The target was the MPN domain of the UPF0758 protein YicR from Escherichia coli O9:H4.

Target sequence: PLLSPEMTREFLQSQLTGEEREIFMVIFLDSQHRVITHSRLFSGTLNHVEVHPREIIREAIKINASALILAHNHPSGCAEPSKADKLITERIIKSCQFMDLRVLDHIVIGRGEYVSFAERGWI

Starting nanobody, numbered sequentially along the chain: QLQLVESGGGLVQAGGSMRLSCAASGFSEDILVGWHRQAPGKQRELVAKIFEDLTRYDDSVKGRFTISRDNTKNTVYLQMNSLKVEDTAVYYCAALDLSSDDDDSYWGQGTQVTVSS

Computed backbone of the complex, before any changes:
């Protein structure tokens, strides 16, 4: 089924709120933007997670995804993206464009708050 | 630095077949390769991609085009069958090195495919 932005946020909050470490998740979507699956691809520390675009792209090709929604949490509770969050997002987008994978949003989950790159106009 | 050289393009009648080749200076299992095409006045579009043994195709070419690679020759092929006039375009081989944190991409020079009626 298709995800609404509100359903997506609520799902991500349910998955990521309260995590003690930064977790990087990807929701994989088909060409009609229906959810194929989701995956917790990377796990890090209290304030850092190492993200590898190759693993995101590898998984997307394996399952024949056409679009992605990226997400991660900040255990601190503050949802504002760091400079590093913005840079890795740009790298993922560029790599995905090469292979016709669309990054629809990157959602950062804090405590009682979130930031959507799409709502900010960054995507 | 990965170098890509396309070959195999030319003129072919509708209904015919043609094989494009993309020779690389070196392929590893972490290299994702795609064939793109650009018709005059149109946006460049990806028509086929290959990573390891996984292949994916645009719907417009599915069942007619086959992408494959020969790692012993560092070459990726695009076999194009049942060609249509709308397949006329410049075809580009492109590669993404997934082993690099920079996710560098590389493009060939392009080869013209012209399908006549």
């Amino acid at each position: 089924p298709l995800l609404s932005p509100e359903m997506t946020r609520e799902f991500l909050q349910s998955q990521l709120t309260g995590e003690e470490r930064e977790i990087f998740m990807v929701i994989f979507l088909d060409s009609q933007h229906r959810v194929i699956t989701h995956s917790r691809l990377f796990s890090g520390t209290l304030n850092h997670v190492e993200v590898h675009p190759r693993e995101i792209i590898r998984e997307a090709i394996k399952i024949n995804a056409s679009a992605l929604i990226l997400a991660h949490n900040h255990p601190s509770g503050c949802a504002e993206p760091s400079k590093a969050d913005k840079l890795i997002t740009e790298r993922i987008i560029k790599s995905c464009q090469f292979m016709d994978l669309r990054v629809l949003d990157h959602i950062v989950i804090g405590r009682g708050e979130y930031v959507s790159f799409a709502e900010r106009g960054w995507i | 630095q990965l170098q890509l050289v396309e070959s195999g393009g030319g003129l072919v009648q509708a209904g015919g077949s043609m094989r494009l080749s993309c020779a690389a200076s070196g392929f590893s299992e972490d290299i994702l390769v795609g064939w793109h095409r650009q018709a005059p006045g149109k946006q460049r579009e990806l028509v086929a991609k290959i990573f390891e043994d996984l292949t994916r195709y645009d719907d417009s070419v599915k069942g007619r085009f086959t992408i494959s690679r020969d790692n012993t020759k560092n070459t990726v092929y695009l076999q194009m069958n049942s060609l249509k006039v709308e397949d006329t375009a410049v075809y580009y081989c492109a590669a993404l090195d997934l082993s690099s944190d920079d996710d560098d991409s590389y493009w060939g020079q392009g080869t013209q495919v012209t399908v006549s009626s």

All structures and changes in binding described here were computed, and none was measured.

The first variant combined F to L at position 51, E to Q at position 52 and D to V at position 103. Modeling suggested that the binder gained affinity. In CDR2, L51 kept the phenylalanine's contacts with target R58 and I61, while Q52 gave up a salt bridge to R58. In CDR3, position 103 traded a salt bridge with target R91 for packing against target P53 and S95. Binder D30 also lost its salt bridge to target R54, so nonpolar fit may have mattered more than charge pairing. No single mutation could be credited, and all three were carried forward.

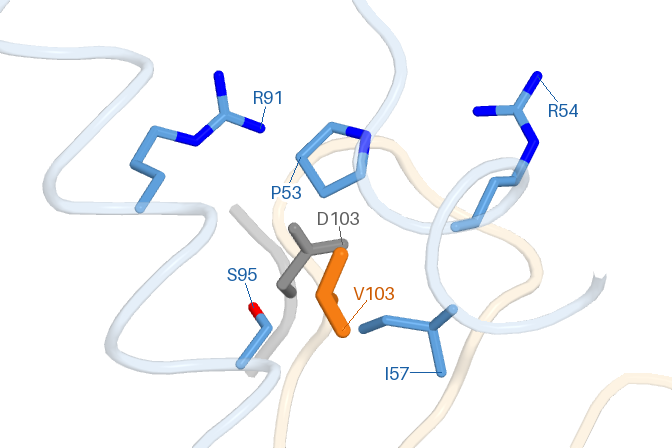
D to V at position 103 near target P53, R54, I57, R91 and S95, with the old side chain gray, the new one orange and target residues blue. In every panel, a dashed line is a polar contact in that particular model; the discussion ignores those that don't recur across predictions.

Incorporating K to F at position 49 and S to G at position 100 was predicted to reduce affinity. In CDR2, F49 still lay against target I61 and M99 but could not make the lysine's hydrogen bond to the M99 backbone. Binder L32, L46 and R56 lost contact with target I61, D100 and N64, respectively, although new contacts formed at target F98. Position 100 in CDR3 stayed peripheral. The rigid ring may have fitted poorly, and the pair was dropped.

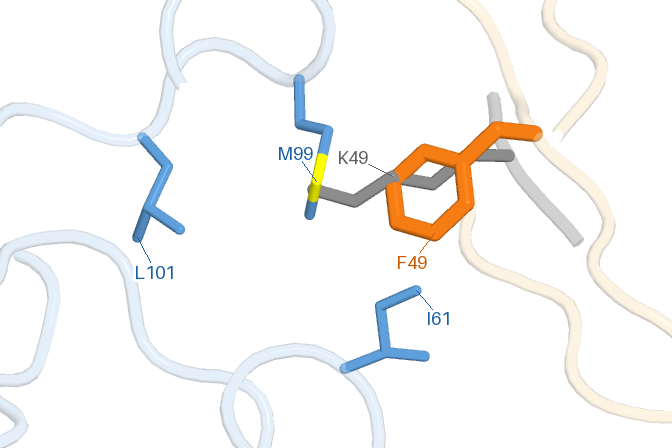
K to F at position 49, with target I61, M99 and L101.

With L to V at position 54 and R to G at position 56, both in CDR2, the binder's predicted grip was tighter than before. V54 kept the leucine's contacts with target I61 and K62 and added R58. G56 gave up the arginine's hydrogen bonds to the backbone of target I61 and K62 and its contact with N64. The binder shifted, restoring the salt bridge from its D30 to target R54 and bringing its L32 onto target F98 and its L51 onto target I57. Smaller side chains may have let it settle more favorably. Both mutations were kept.

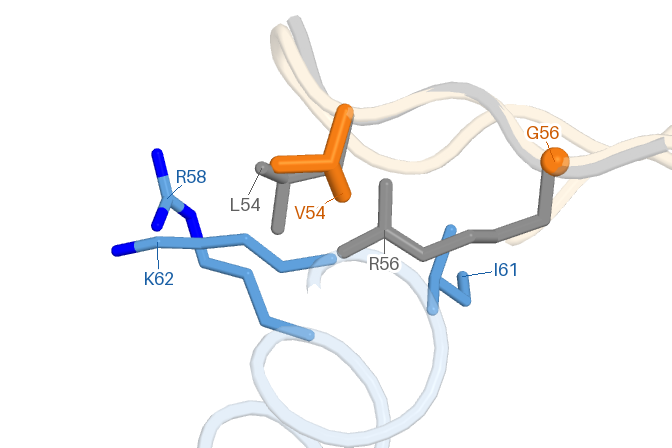
L to V at position 54 and R to G at position 56, with the old binder laid onto the new pose beside target R58, I61 and K62.

With the best design so far as the baseline, K to A at position 49 raised the computed affinity. By this stage the lysine rested against target I61 and M99 without its earlier hydrogen bond. Alanine kept only the M99 contact, but binder L32 reached target I57, and framework H36 met target F98 and hydrogen bonded to its backbone. Together with the phenylalanine result, this suggested that a small residue here let its neighbors close onto the hydrophobic surface. The mutation was carried forward.

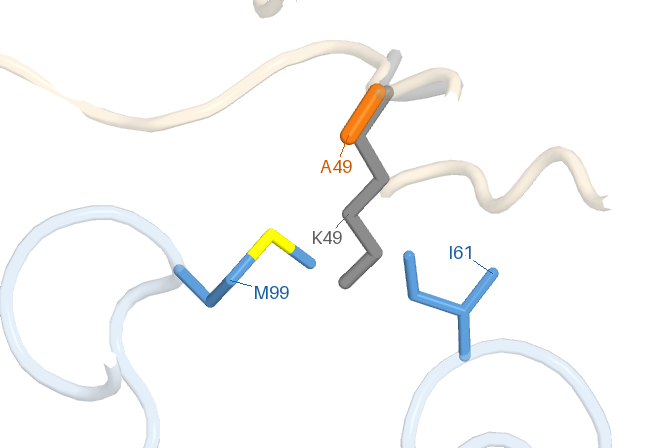
K to A at position 49, with target I61 and M99.

Upon mutation of D to S at position 30, D to N at position 53 and D to P at position 101, modeling suggested that the binder retained its affinity. In CDR1, S30 replaced the salt bridge to target R54 with a hydrogen bond. Target R58 lost its salt bridge with binder D53 and its hydrogen bond with binder Q52, while position 101 stayed at the fringe near target R91. These charge pairs apparently added little, perhaps because water competed for them. The variant was not adopted.

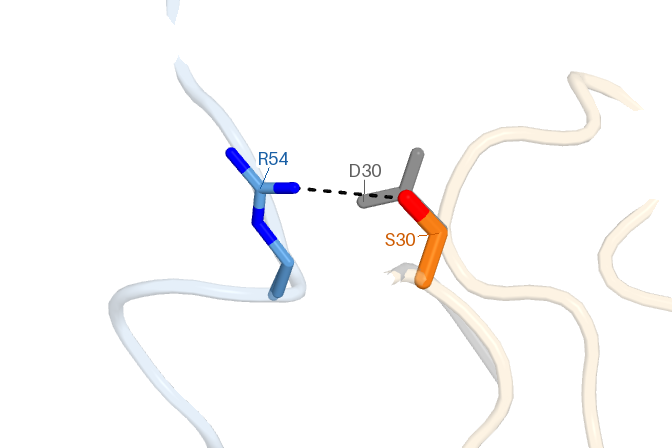
D to S at position 30, with target R54.

Introducing D to Y at position 102 was not predicted to alter affinity. This CDR3 residue only grazed target K94 in either form, so the ring seemed to find no surface to cover. Neighboring V103 gained contact with K94 without evident benefit, and the aspartate stayed.

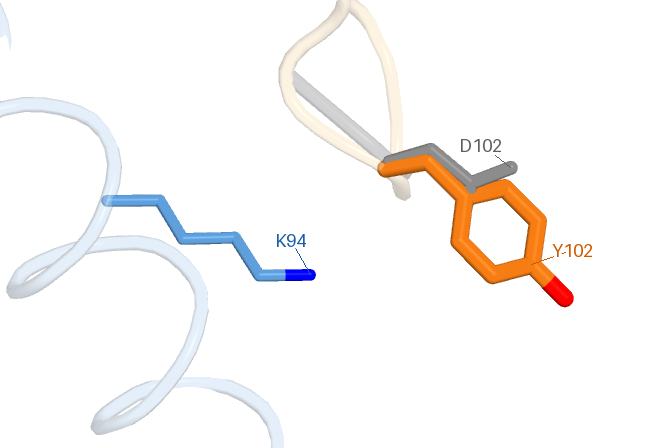
D to Y at position 102, with target K94.

The variant with E to D at position 29 and L to I at position 96 had a modeled grip no tighter or looser than before. Position 29 in CDR1 remained marginal to target R54. In CDR3, I96 covered target S95 and F98 as leucine had, suggesting that a hydrophobic side chain of equal size could do the same job. Neither mutation was kept.

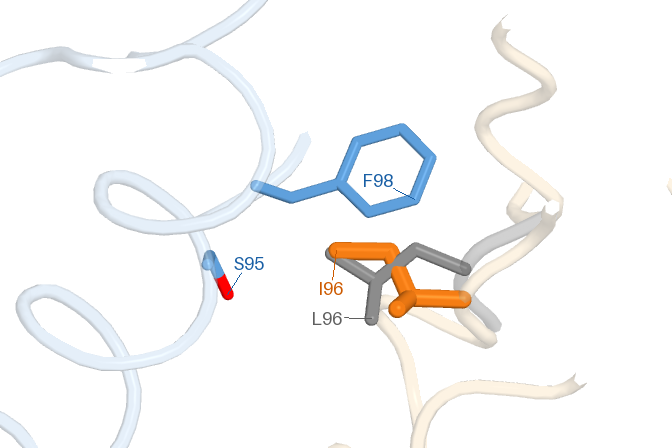
L to I at position 96, with target S95 and F98.

Relative to the best design so far, S to A at position 99 kept predicted affinity at baseline. Both side chains at this CDR3 position only brushed target R91, and no other contact changed. The hydroxyl appeared dispensable, but removing it offered no advantage, so serine remained.

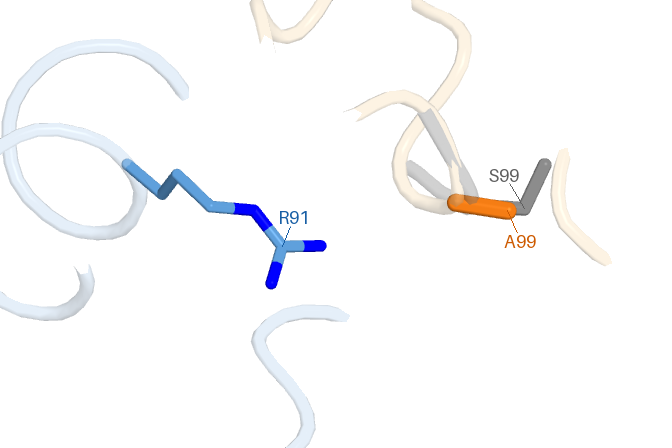
S to A at position 99, with target R91.

Upon mutation of L to G at position 96, modeling suggested that the binder lost a great deal of affinity. Leucine had rested on target S95 and F98, whereas glycine hardly reached F98, and binder H36 lost its packing against that residue too. New CDR3 contacts, including a salt bridge from D102 to target K94, did not compensate. Glycine probably left a gap beside the aromatic ring and may also have loosened the loop. It was rejected.

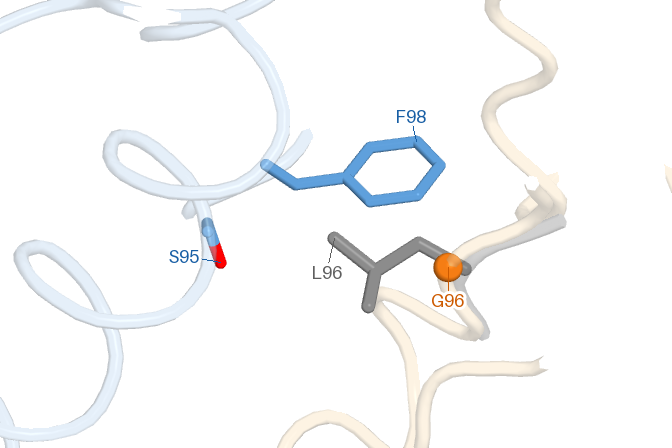
L to G at position 96, with target S95 and F98.

Incorporating A to T at position 95 was expected to leave affinity about the same. Although adjacent to binder L96, this residue had only a glancing contact with target F98 before and after. Added contacts from binder L46 to target D100 and from binder V103 to target K94 made no clear difference, and alanine was retained.

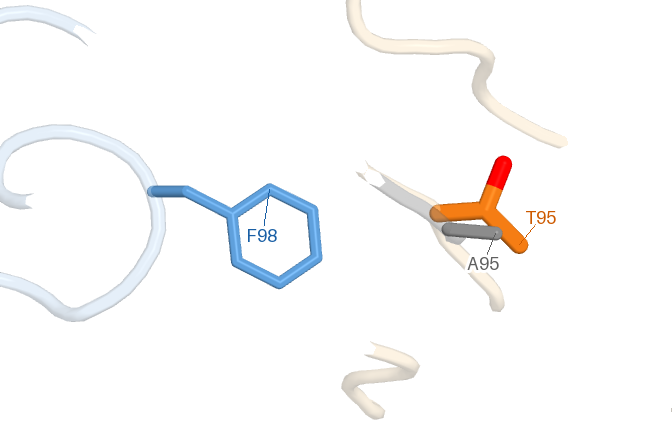
A to T at position 95, with target F98.

Pairing S to A at position 99 with S to E at position 105 gave a predicted grip much like that of the best design so far. A99 again sat at the margin of target R91. Further along CDR3, S105 had no stable partner, and glutamate merely skimmed target K94. The opposite charges formed no salt bridge, and the pair was set aside.

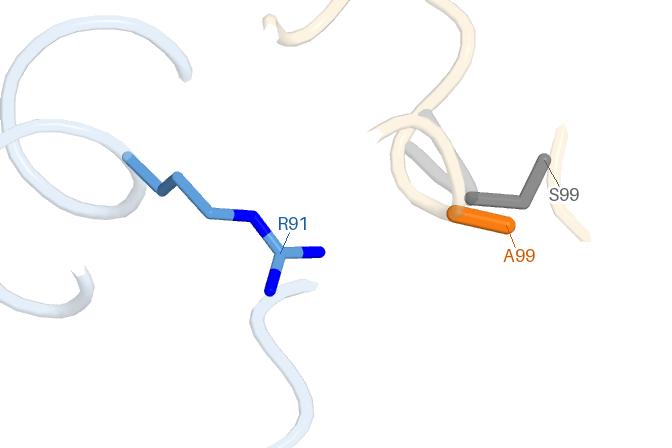
S to A at position 99 in the paired variant, with target R91.

Against the same baseline, L to G at position 32, D to E at position 53 and Y to W at position 57 sharply lowered computed affinity. L32 in CDR1 had spanned target I57, F98 and M99, and glycine held none of them. Binder H36 also lost its packing on F98, and binder L98 its backbone hydrogen bond to target R91. In CDR2, E53 preserved the salt bridge to target R58, and W57 stayed peripheral near target N64. Removal of the leucine was the likeliest cause, though it was not tested alone. The variant was discarded.

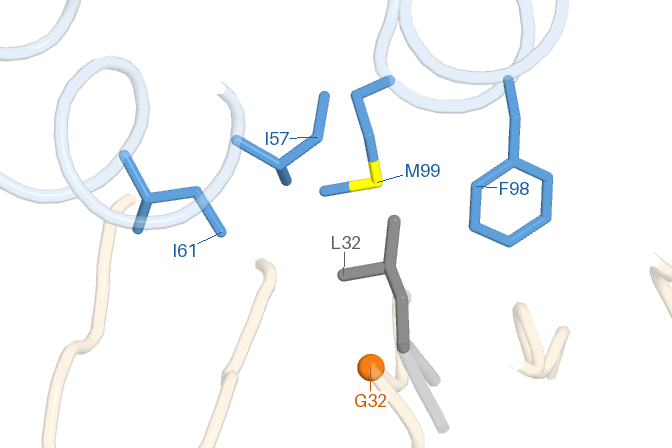
L to G at position 32, with target I57, I61, F98 and M99.

Modeling suggested that, with D to Q at position 30, the binder held on to its affinity. Glutamine lay against target R54 where aspartate had formed a salt bridge. As with serine earlier, a neutral polar residue seemed sufficient beside this arginine. The mutation was not carried forward.

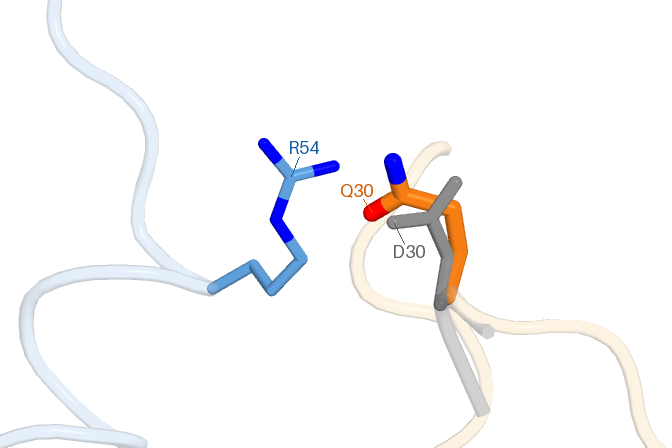
D to Q at position 30, with target R54.

Introducing T to Y at position 55 had no clear effect on predicted affinity. This CDR2 residue made only slight contact with target I61 in both forms, and the rest of the interface was unchanged. The added bulk seemed to be tolerated but unused, and threonine stayed.

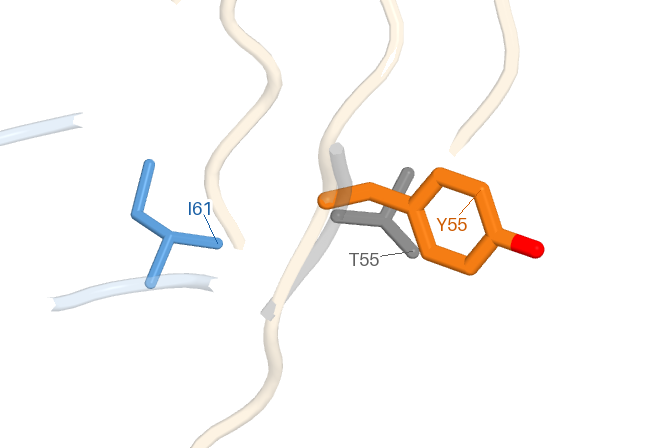
T to Y at position 55, with target I61.

The variant carrying E to K at position 29 and V to L at position 33, both in CDR1, was modeled to grip about as firmly as before. K29 lost the glutamate's faint contact with target R54, and L33, like valine, scarcely reached target F98. The backbone hydrogen bond from binder L98 to target R91 disappeared at no apparent cost. Neither mutation was adopted.

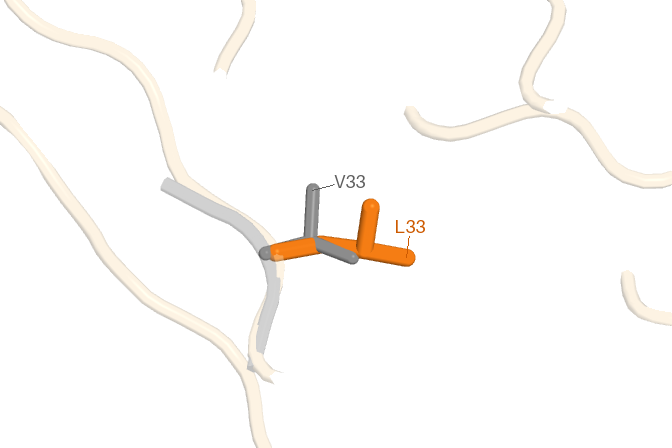
V to L at position 33, with no target residue close enough to be drawn.

Compared with the best design so far, D to W at position 30 together with L to V at position 96 greatly lowered predicted affinity. W30 lay across target R54 and R58 in place of the salt bridge to R54. The shorter V96 kept target F98 but no longer reached S95. Binder L51 came away from target I57, and binder L98 and V103 from target R91, which paired with binder D101 instead. Excess bulk at position 30, reduced reach at position 96 or both could have been responsible. The pair was rejected.

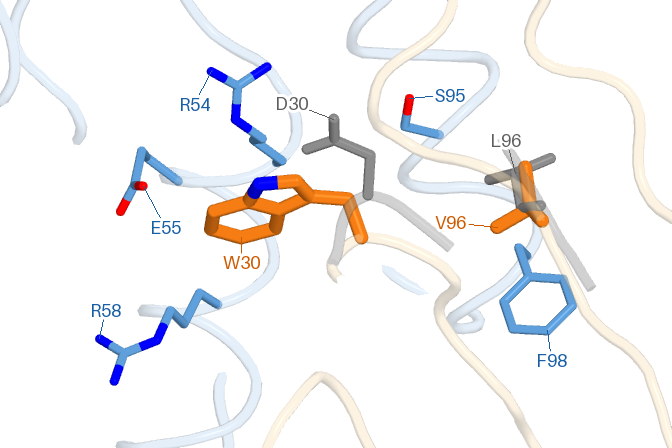
D to W at position 30 and L to V at position 96, with target R54, E55, R58, S95 and F98.

After mutation of D to T at position 102, modeling suggested that affinity was retained. Threonine remained at the edge of target K94, and binder V103 gained contact with that lysine, just as in the tyrosine variant. The position appeared to accept quite different side chains and was left as aspartate.

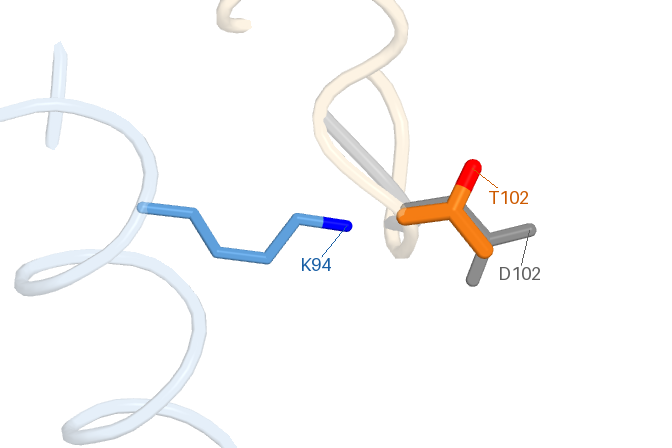
D to T at position 102, with target K94.

Incorporating L to F at position 32 and G to K at position 34 was predicted to reduce affinity. F32 kept the leucine's contacts and added target I61, while K34, also in CDR1, lay against target F98 and hydrogen bonded to its backbone. However, framework H36 lost those same interactions with F98, and framework L46 lost its backbone hydrogen bond to target D100. The larger residues may have made their contacts by holding the framework away. Neither was kept.

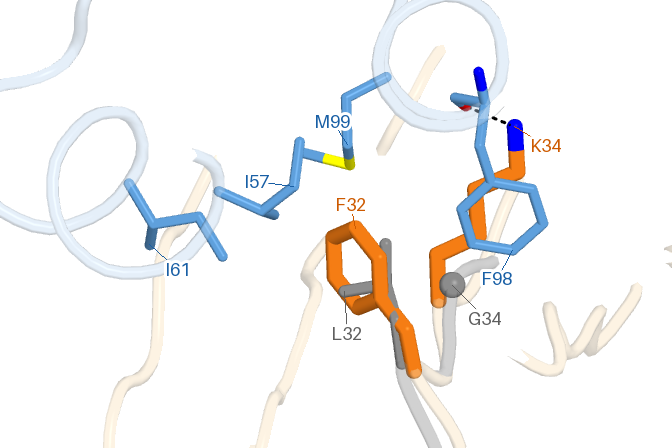
L to F at position 32 and G to K at position 34, with target I57, I61, F98 and M99.

With D to Y at position 30, G to V at position 34 and V to W at position 54, the computed grip was far looser than before. Y30 had no lasting contact to replace the salt bridge with target R54, and V34 only brushed target F98 and M99. V54 had nestled among target R58, I61 and K62, but tryptophan merely grazed the latter two. Binder Q52 and D53 let go of R58, and binder L51 of target I57. The large ring may have pushed CDR2 off the helix, although the three mutations were not separated. The variant was dropped.

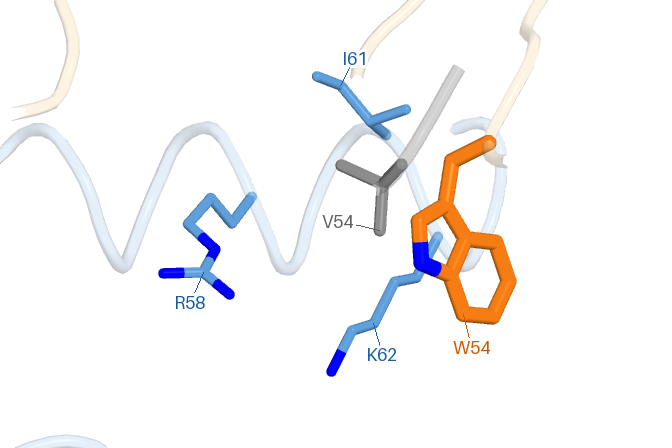
V to W at position 54, with target R58, I61 and K62.

The best design overall was the fourth variant, which was predicted to bind far better than the starting nanobody and had a confidently modeled interface. It carried K to A at position 49, F to L at position 51, E to Q at position 52, L to V at position 54, R to G at position 56 and D to V at position 103.

Final sequence: QLQLVESGGGLVQAGGSMRLSCAASGFSEDILVGWHRQAPGKQRELVAAILQDVTGYDDSVKGRFTISRDNTKNTVYLQMNSLKVEDTAVYYCAALDLSSDDVDSYWGQGTQVTVSS

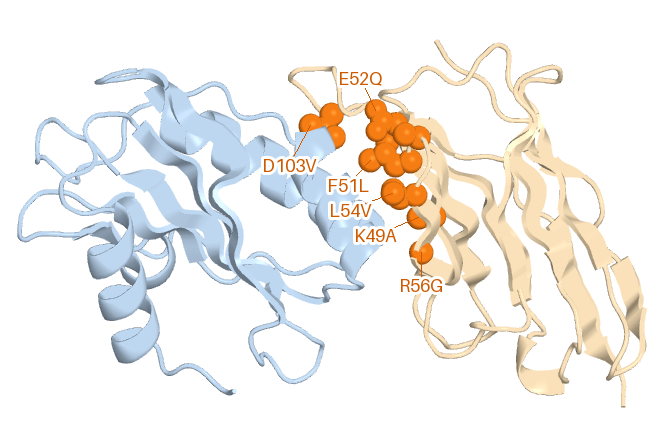
The whole final complex, with the target pale blue, the binder pale orange and side chains that differ from the start shown as orange spheres.

The predictions favored a binder that covered the target's helical patch of I57, I61, S95, F98 and M99 with closely fitting, mostly aliphatic side chains. The clearest need was at binder position 96, where leucine or isoleucine spanned target S95 and F98. Leucine also appeared to suit position 32, against target I57, F98 and M99, though that evidence came from combined mutations. Binder H36, L46 and A94 completed the cover of F98 and M99, and a small alanine was preferred beside them at position 49. L51, V54, G56 and V103 were favored as parts of combined changes, with L51 and V54 lying along the target helix from I57 to K62 and V103 against target R91 and S95.

Charge pairing seemed to matter less. Binder D30 and D53 met target R54 and R58, but neutral polar residues were predicted to serve about as well, and the mutations tried at peripheral binder positions 29, 33, 55, 95, 99, 101, 102 and 105 brought no predicted gain. The predictions argued most directly against glycine at position 96. With less certainty about individual mutations, they also disfavored valine at 96, glycine or phenylalanine at 32, aromatic rings at 30, 49 and 54, and lysine or valine in place of G34.